Engineer: The target is an AbrB/MazE/SpoVT family DNA-binding domain-containing protein from Hyphomicrobiales: MMRIRSARPVLQAPSPRGFRTRAKFNIQVTDDLMICDCTLVEAPDGRVILYGPGREGNSLSVSPETRREIVEMALAAVEMKHAAAAI

The starting antibody Fv is: VH: EVQLVQSGAEVKKPGESLKISCKGSGYLITKLWIGWVRQMPGKGLEWMGDIDLDNSKTTYSEKFKVQVTISADKSISTAYLQWSSLKASDTAMYYCARTFYNPLTKTRIFQFYWGQGTLVTVSS VL: DIVMTQTPLSLSVTPGQPASISCRSSQSLVDSYGQSYLHWYLQKPGQSPQLLIYKNSPQASGVPDRFSGSGSGTDFTLKISRVEAEDVGVYYCSQSLNDRGTFGQGTKVEIK

This is the structural model for those sequences.
């Protein structure tokens, strides 16, 4: 079962174009396969964008359903971890 | 820093009004939705409704929509639950909880962080 | 409103033994993408509720692996593979289909 690993919030100001990195994490695709250094970015209009590893930002291609699942799991992981850390 | 801090316990008489609060804090990735949950003494959890703190959009349980008012003050990240005229049957513990919002589907799904609760006692 | 029915309402378990709690909904909790909007919470004595399992599968942060969810449609089960003393409390299932929530009645779990 696919899992999110090492999720953490990113506390950085928006880029000049208004994009804000919100979270970084790894995707454990299988027990033997992990995609490292994935990122959630908030666009100026509030959309949430999933990026894979690397400088180009287009290193990860997934079906719309898988993308939705990854984004939801990553957001949930970060929200729960951030809430716990605030205590 | 505590994520949700509720106002203190209340002892009231029937017919009195009451407004209890839930103050949220911390860094948010998604919209802040606050839900209210009632727990009568010795009973289970009952969802009452929720509110989007950003625009005050509310959703009520059918059971509670005419009994309480849910409101918010965005400037202090606070949600409120209020009664215009309390009844003895309103005696309960009231929890607020952060509801996870999925921005891709625009749905509110589960309560992942809960306030400490506010005990409201209504007796003659 | 969607009615959530839990069984049993009370469960007494010997430490180290498994436990199983059923939750039935009055209508399907599966959306058009196959996702189950069924969640499990634990309220330990004297504490606020805490999330255990969301959408029937993923564990909330910090939840031990001994907790797992199964089922689909209208019938769901929470399993605790080996009950420990810290697991005592009341377990609630809940649904969040159509942005409206309801809870089951709760299942009290005690240690024998």

Analyst: Every structure here, and every verdict on whether binding rises, falls or holds, is computed rather than measured.

Engineer: Numbering runs sequentially along each chain, with H: for heavy, L: for light and no prefix for the target. What does glutamate in place of H:Leu28, in CDR-H1, do?

Analyst: The starting design has no reliable pose, so the leucine's contacts are unknown. Predicted affinity is lower, and the leucine stays. The mutant cannot be placed reliably either, leaving the cause open.

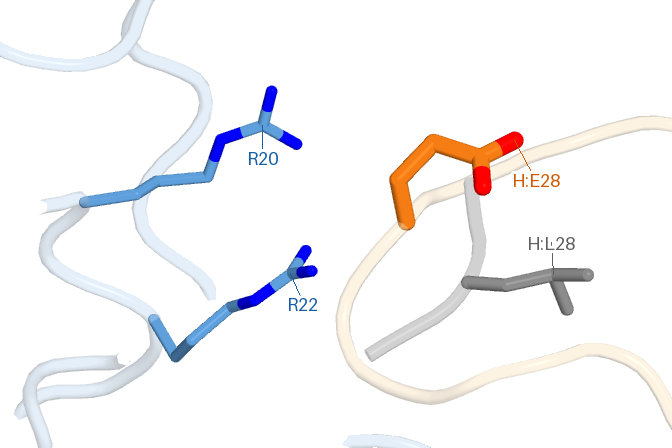
Glutamate (orange) in place of H:Leu28 (gray), with the target's Arg20 and Arg22 (blue). These views use one predicted model apiece and draw its polar contacts as dashes; a bond that most other predictions lack is treated as absent in the text.

Engineer: And asparagine in place of L:Pro58, in CDR-L2?

Analyst: The proline's contacts are likewise unknown. Predicted affinity is higher, making this the best design so far. The asparagine only grazes Met73, so the benefit may come from freeing the backbone from proline's ring.

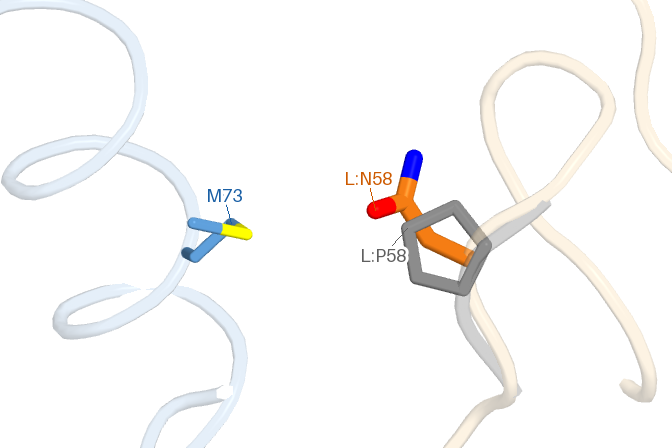
Asparagine in place of L:Pro58, with Met73.

Engineer: What about glutamine in place of H:Asn102, in CDR-H3, with lysine in place of L:Gln35, in CDR-L1?

Analyst: H:Asn102 hydrogen-bonds to Glu72, while L:Gln35 has no stable partner on the target. The pair gives higher predicted affinity, and both carry forward. H:Gln102 rests against Glu72, L:Lys35 forms a salt bridge with Glu69, and a backbone hydrogen bond between H:Glu1 and His82 disappears. The charge pairing plausibly helps, but neither mutation is tested alone.

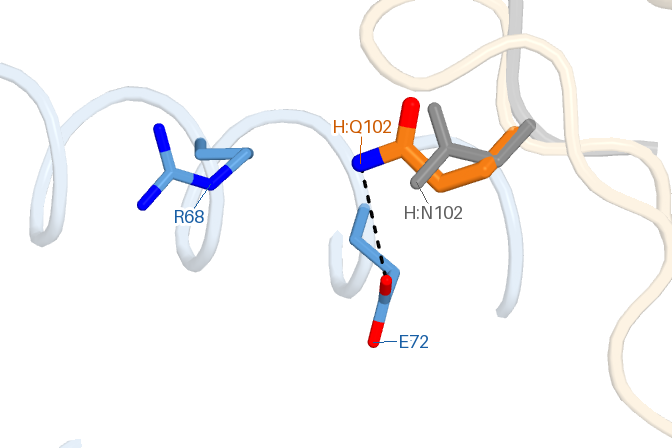
Glutamine in place of H:Asn102, with Arg68 and Glu72.

Engineer: How does tyrosine in place of H:Phe100, in CDR-H3, fare?

Analyst: The phenylalanine lies against Glu72, Leu75, Ala76 and Glu79, along a target helix. Predicted affinity is far lower, and no dependable pose emerges. That snug site may have no room for an added hydroxyl.

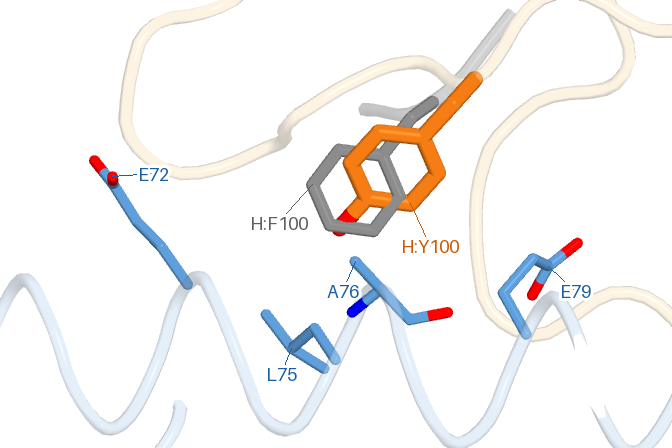
Tyrosine in place of H:Phe100, with Glu72, Leu75, Ala76 and Glu79.

Engineer: Suppose we put asparagine in place of both H:Thr30, in CDR-H1, and H:Gln102?

Analyst: The threonine touches Leu75 and hydrogen-bonds to Glu79 through side chain and backbone; the glutamine touches Glu72. Predicted affinity is about the same, so neither mutation is kept. H:Asn102 hydrogen-bonds to Glu72, but H:Asn30 merely brushes Arg22 and Glu79, and backbone bonds from H:Leu28 to Arg22 and H:Ile29 to Glu79 vanish. Gains and losses may cancel.

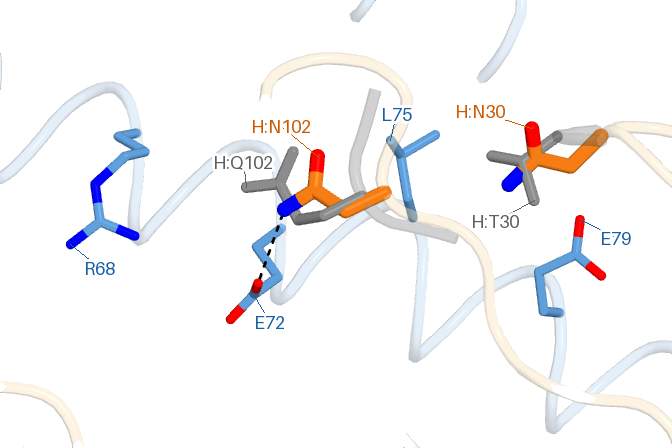
Asparagine in place of both H:Thr30 and H:Gln102, with Arg68, Glu72, Leu75 and Glu79.

Engineer: What of serine in place of H:Leu28?

Analyst: In the best design so far, the leucine's backbone hydrogen-bonds to Arg22. With serine, predicted affinity is higher, and it is kept. It hydrogen-bonds to Glu79, although H:Phe100 loses contact with Glu72 and H:Pro103 with Val48. A short hydroxyl side chain seems well placed to meet that carboxylate.

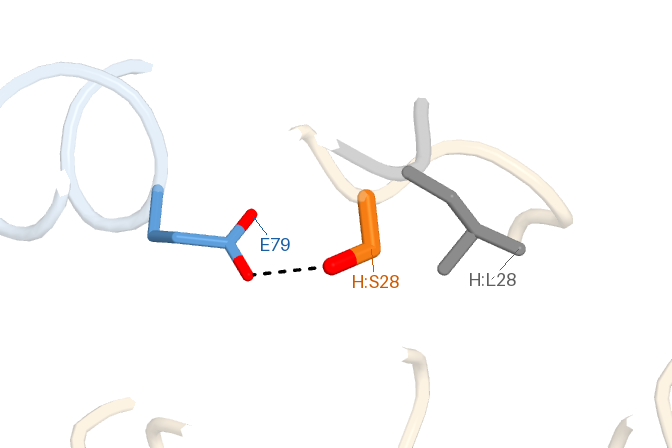
Serine in place of H:Leu28, with Glu79.

Engineer: And tyrosine in place of H:Arg98, in CDR-H3?

Analyst: The arginine makes a salt bridge with Glu79. This mutant has lower predicted affinity. The tyrosine finds no lasting target contact, and although H:Phe100 regains Glu72, that probably cannot repay the lost charge pair.

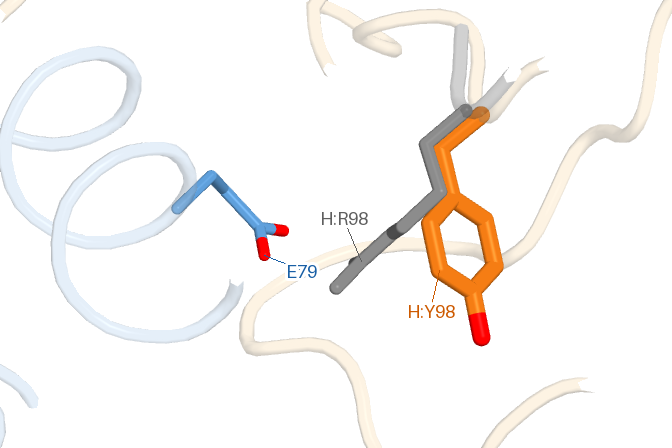
Tyrosine in place of H:Arg98, with Glu79.

Engineer: What happens with lysine in place of H:Ile109, in CDR-H3, plus methionine in place of the framework residue L:Tyr54?

Analyst: The isoleucine skims Glu72, and the tyrosine presses against Met80. Predicted affinity is much lower, with no trustworthy pose. Losing the ring or introducing a charge could disturb packing, but the effects cannot be separated.

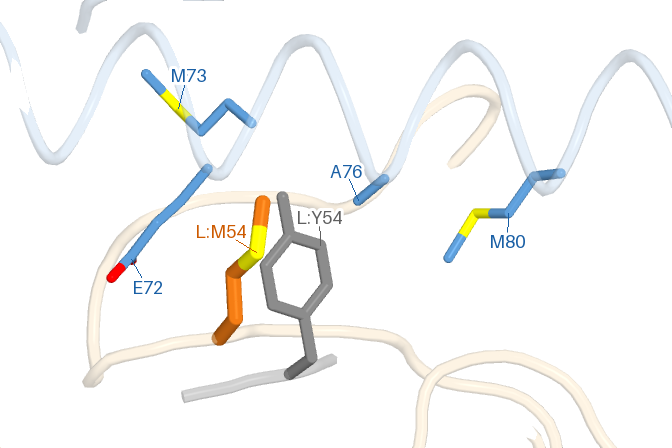
Methionine in place of L:Tyr54, with Glu72, Met73, Ala76 and Met80.

Engineer: How about tyrosine in place of H:Phe112, in CDR-H3, with leucine in place of L:Ser61, in CDR-L2?

Analyst: Both old residues touch Met80, and the phenylalanine also meets Glu79. Predicted affinity hardly moves, so neither mutation carries forward. The tyrosine adds a hydrogen bond to Glu79 and contact with Ala83, and the leucine adds Lys81, while L:Ala60 loses Met80. The new contacts may only offset that loss and the cost of stripping water from polar groups.

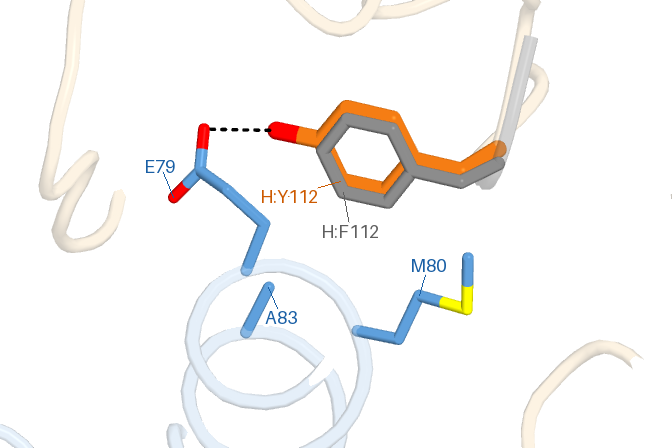
Tyrosine in place of H:Phe112, with Glu79, Met80 and Ala83.

Engineer: And histidine in place of H:Ser28, together with glycine in place of H:Phe100?

Analyst: The serine hydrogen-bonds to Glu79; the phenylalanine covers Leu75, Ala76 and Glu79. Predicted affinity comes out far lower, and the binder cannot be positioned with confidence. Glycine removes the ring and histidine replaces a small hydroxyl with bulk, so either or both could be responsible.

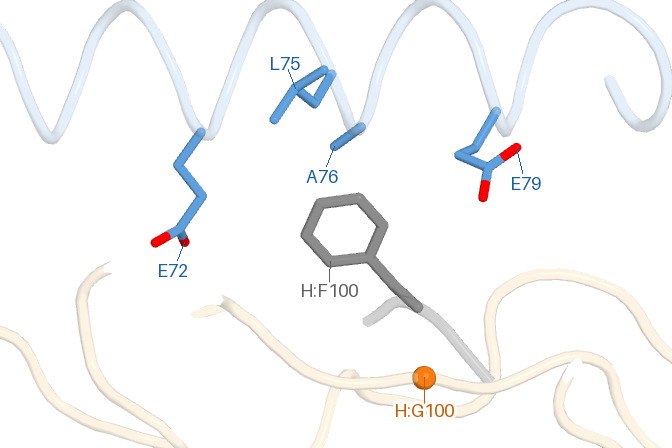
Glycine in place of H:Phe100, laid onto the earlier design's pose, with Glu72, Leu75, Ala76 and Glu79.

Engineer: What does glutamate in place of L:Tyr33, in CDR-L1, do?

Analyst: The tyrosine leans on Arg68. Predicted affinity is essentially unchanged, and the tyrosine stays. Glutamate forms a salt bridge with the same arginine, apparently an even trade for ring packing.

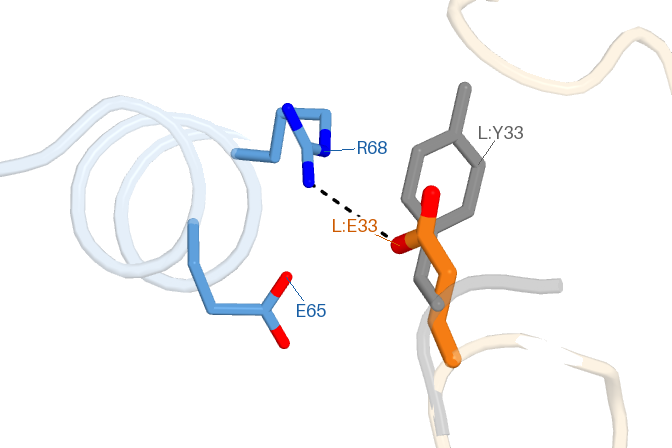
Glutamate in place of L:Tyr33, with Glu65 and Arg68.

Engineer: And histidine in place of H:Phe112?

Analyst: The phenylalanine sits against Glu79 and Met80. Histidine gives lower predicted affinity. It touches the same residues, and H:Val2 gains Ala83 and L:Tyr33 gains Glu65, but H:Thr30 loses a hydrogen bond to Glu79. A smaller, more polar ring probably suits the methionine less well.

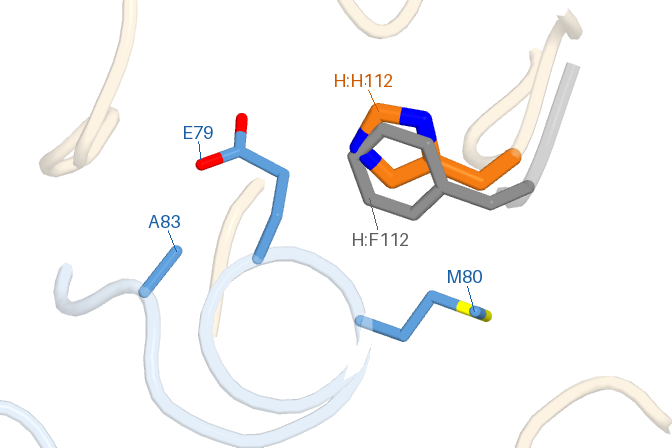
Histidine in place of H:Phe112, with Glu79, Met80 and Ala83.

Engineer: How does leucine in place of H:Ile29, in CDR-H1, compare?

Analyst: The isoleucine nestles among Arg22, Leu75, Val78 and Glu79, its backbone hydrogen-bonding to Arg22 and Glu79. Predicted affinity is lower with leucine. It retains only Val78 and Glu79, and H:Thr30 now bonds to Glu79 through its backbone instead of its side chain. Isoleucine's branching near the backbone likely fits this spot better.

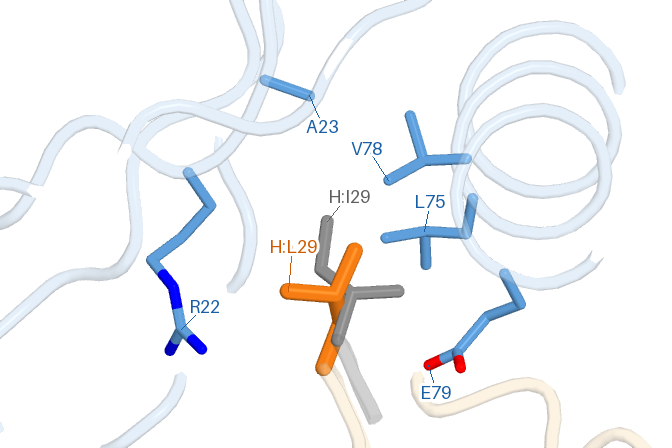
Leucine in place of H:Ile29, with Arg22, Ala23, Leu75, Val78 and Glu79.

Engineer: What about isoleucine in place of L:Tyr54?

Analyst: The tyrosine contacts Met80. This mutant's predicted affinity is far lower. Isoleucine reaches Met73 and Met80, and contacts appear elsewhere with Glu65 and Arg68, but H:Phe110, L:Ala60 and L:Ser61 all leave Met80. The ring may organize the cluster around that methionine, which would also fit the earlier mutant carrying methionine here.

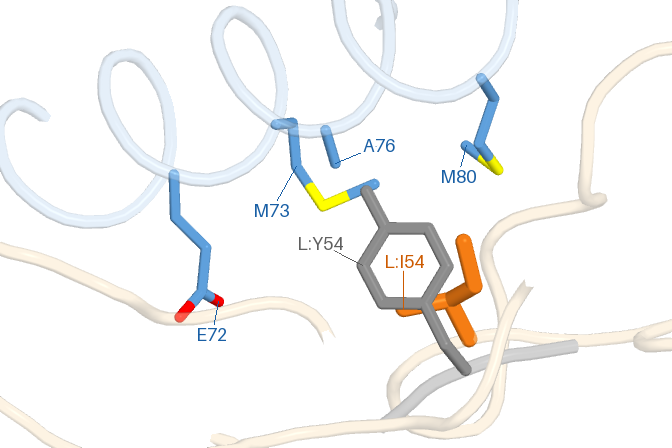
Isoleucine in place of L:Tyr54, with Glu72, Met73, Ala76 and Met80.

Engineer: And phenylalanine in place of H:Tyr113, in CDR-H3?

Analyst: The tyrosine rests on Ala83. Predicted affinity holds about level, and the best design so far stands. Phenylalanine touches Ala83 and Ala84, suggesting the hydroxyl matters little.

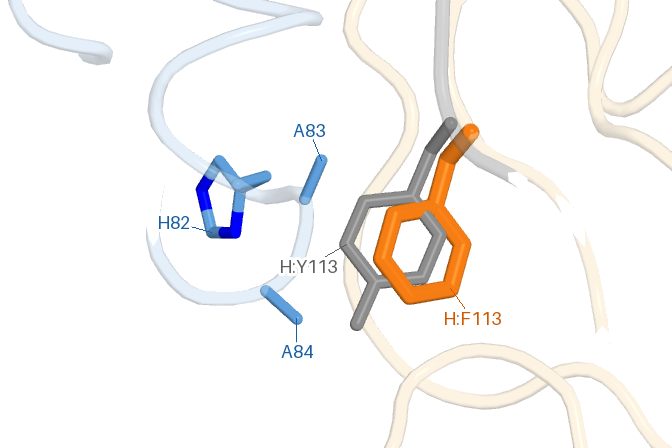
Phenylalanine in place of H:Tyr113, with His82, Ala83 and Ala84.

Engineer: What comes of asparagine in place of H:Ser28?

Analyst: The serine hydrogen-bonds to Glu79. Asparagine leaves predicted affinity much lower. As with leucine, the backbone bonds to Arg22 instead, H:Phe100 touches Glu72 and H:Pro103 touches Val48. H:Gln102 also loses the hydrogen bond to Glu72 that it makes in the best design so far. Larger side chains may not fit against Glu79 as serine does, though that hardly explains so large a drop.

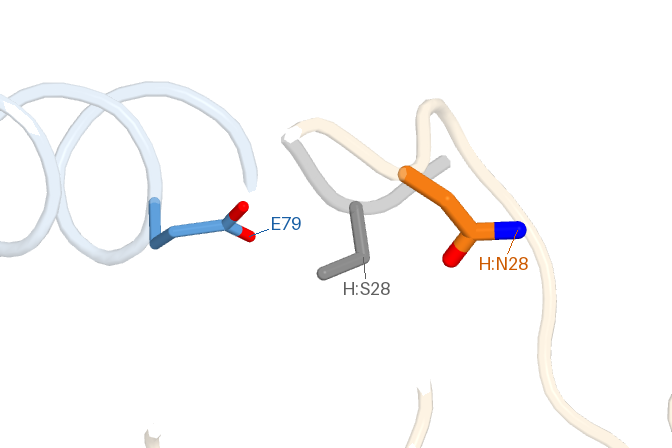
Asparagine in place of H:Ser28, with Glu79.

Engineer: And asparagine in place of H:Gln102, with serine in place of L:Gly101, in CDR-L3?

Analyst: The glutamine touches and hydrogen-bonds to Glu72; the glycine has no consistent target contact. Predicted affinity is higher, and both are kept. Asparagine engages Glu72 the same way, the serine has no settled target partner, and H:Phe100 regains Glu72. The shorter amide might tighten packing, or serine might stiffen its loop, but neither can be credited alone.

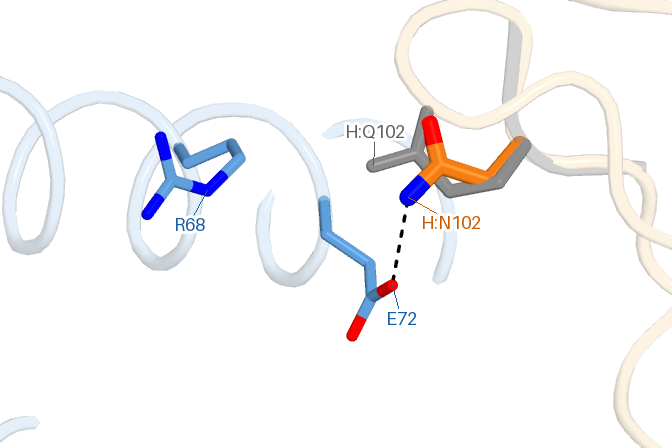
Asparagine in place of H:Gln102, with Arg68 and Glu72.

Engineer: Which design is best overall?

Analyst: That last mutant: VH: EVQLVQSGAEVKKPGESLKISCKGSGYSITKLWIGWVRQMPGKGLEWMGDIDLDNSKTTYSEKFKVQVTISADKSISTAYLQWSSLKASDTAMYYCARTFYNPLTKTRIFQFYWGQGTLVTVSS VL: DIVMTQTPLSLSVTPGQPASISCRSSQSLVDSYGKSYLHWYLQKPGQSPQLLIYKNSNQASGVPDRFSGSGSGTDFTLKISRVEAEDVGVYYCSQSLNDRSTFGQGTKVEIK

It differs from the start by H:Ser28, L:Lys35, L:Asn58 and L:Ser101, with H:Asn102 restored. Its predicted affinity is far higher than the start's, and its modelled interface is moderately confident.

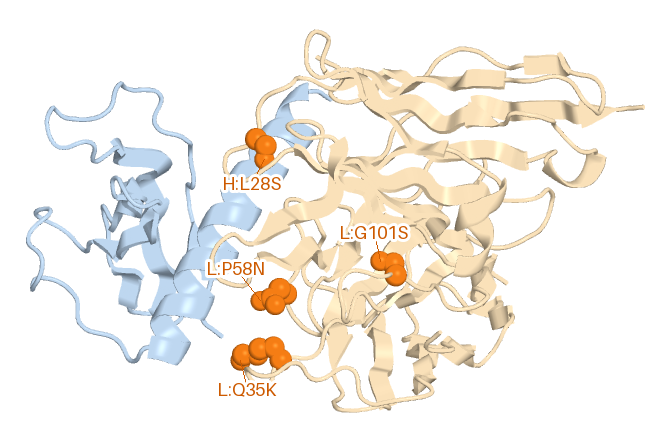
The whole final complex, with the target pale blue, the binder pale orange and side chains that differ from the start as orange spheres.

Engineer: So what does this target want from a binder?

Analyst: The predictions favor positive charges and hydrogen-bond donors facing the glutamates on its helical surface. Glu79 takes H:Arg98 and the small hydroxyl side chains of H:Ser28 and H:Thr30. Glu72 takes H:Asn102 and L:Lys55, and Glu69 takes L:Lys35, although their individual contributions are not isolated.

They also favor closely fitted hydrophobic packing: H:Ile29 against Leu75 and Val78, H:Phe100 over Leu75 and Ala76, and the rings of L:Tyr54, H:Phe110 and H:Phe112 around Met80. There is more latitude at L:Tyr33, which tolerates glutamate, and H:Tyr113, which tolerates phenylalanine.

They disfavor larger or acidic replacements for H:Ser28, losing the salt bridge of H:Arg98, and removing the ring of L:Tyr54. Even modest changes lower predicted affinity at the packed positions: tyrosine in place of H:Phe100, leucine in place of H:Ile29, or histidine in place of H:Phe112.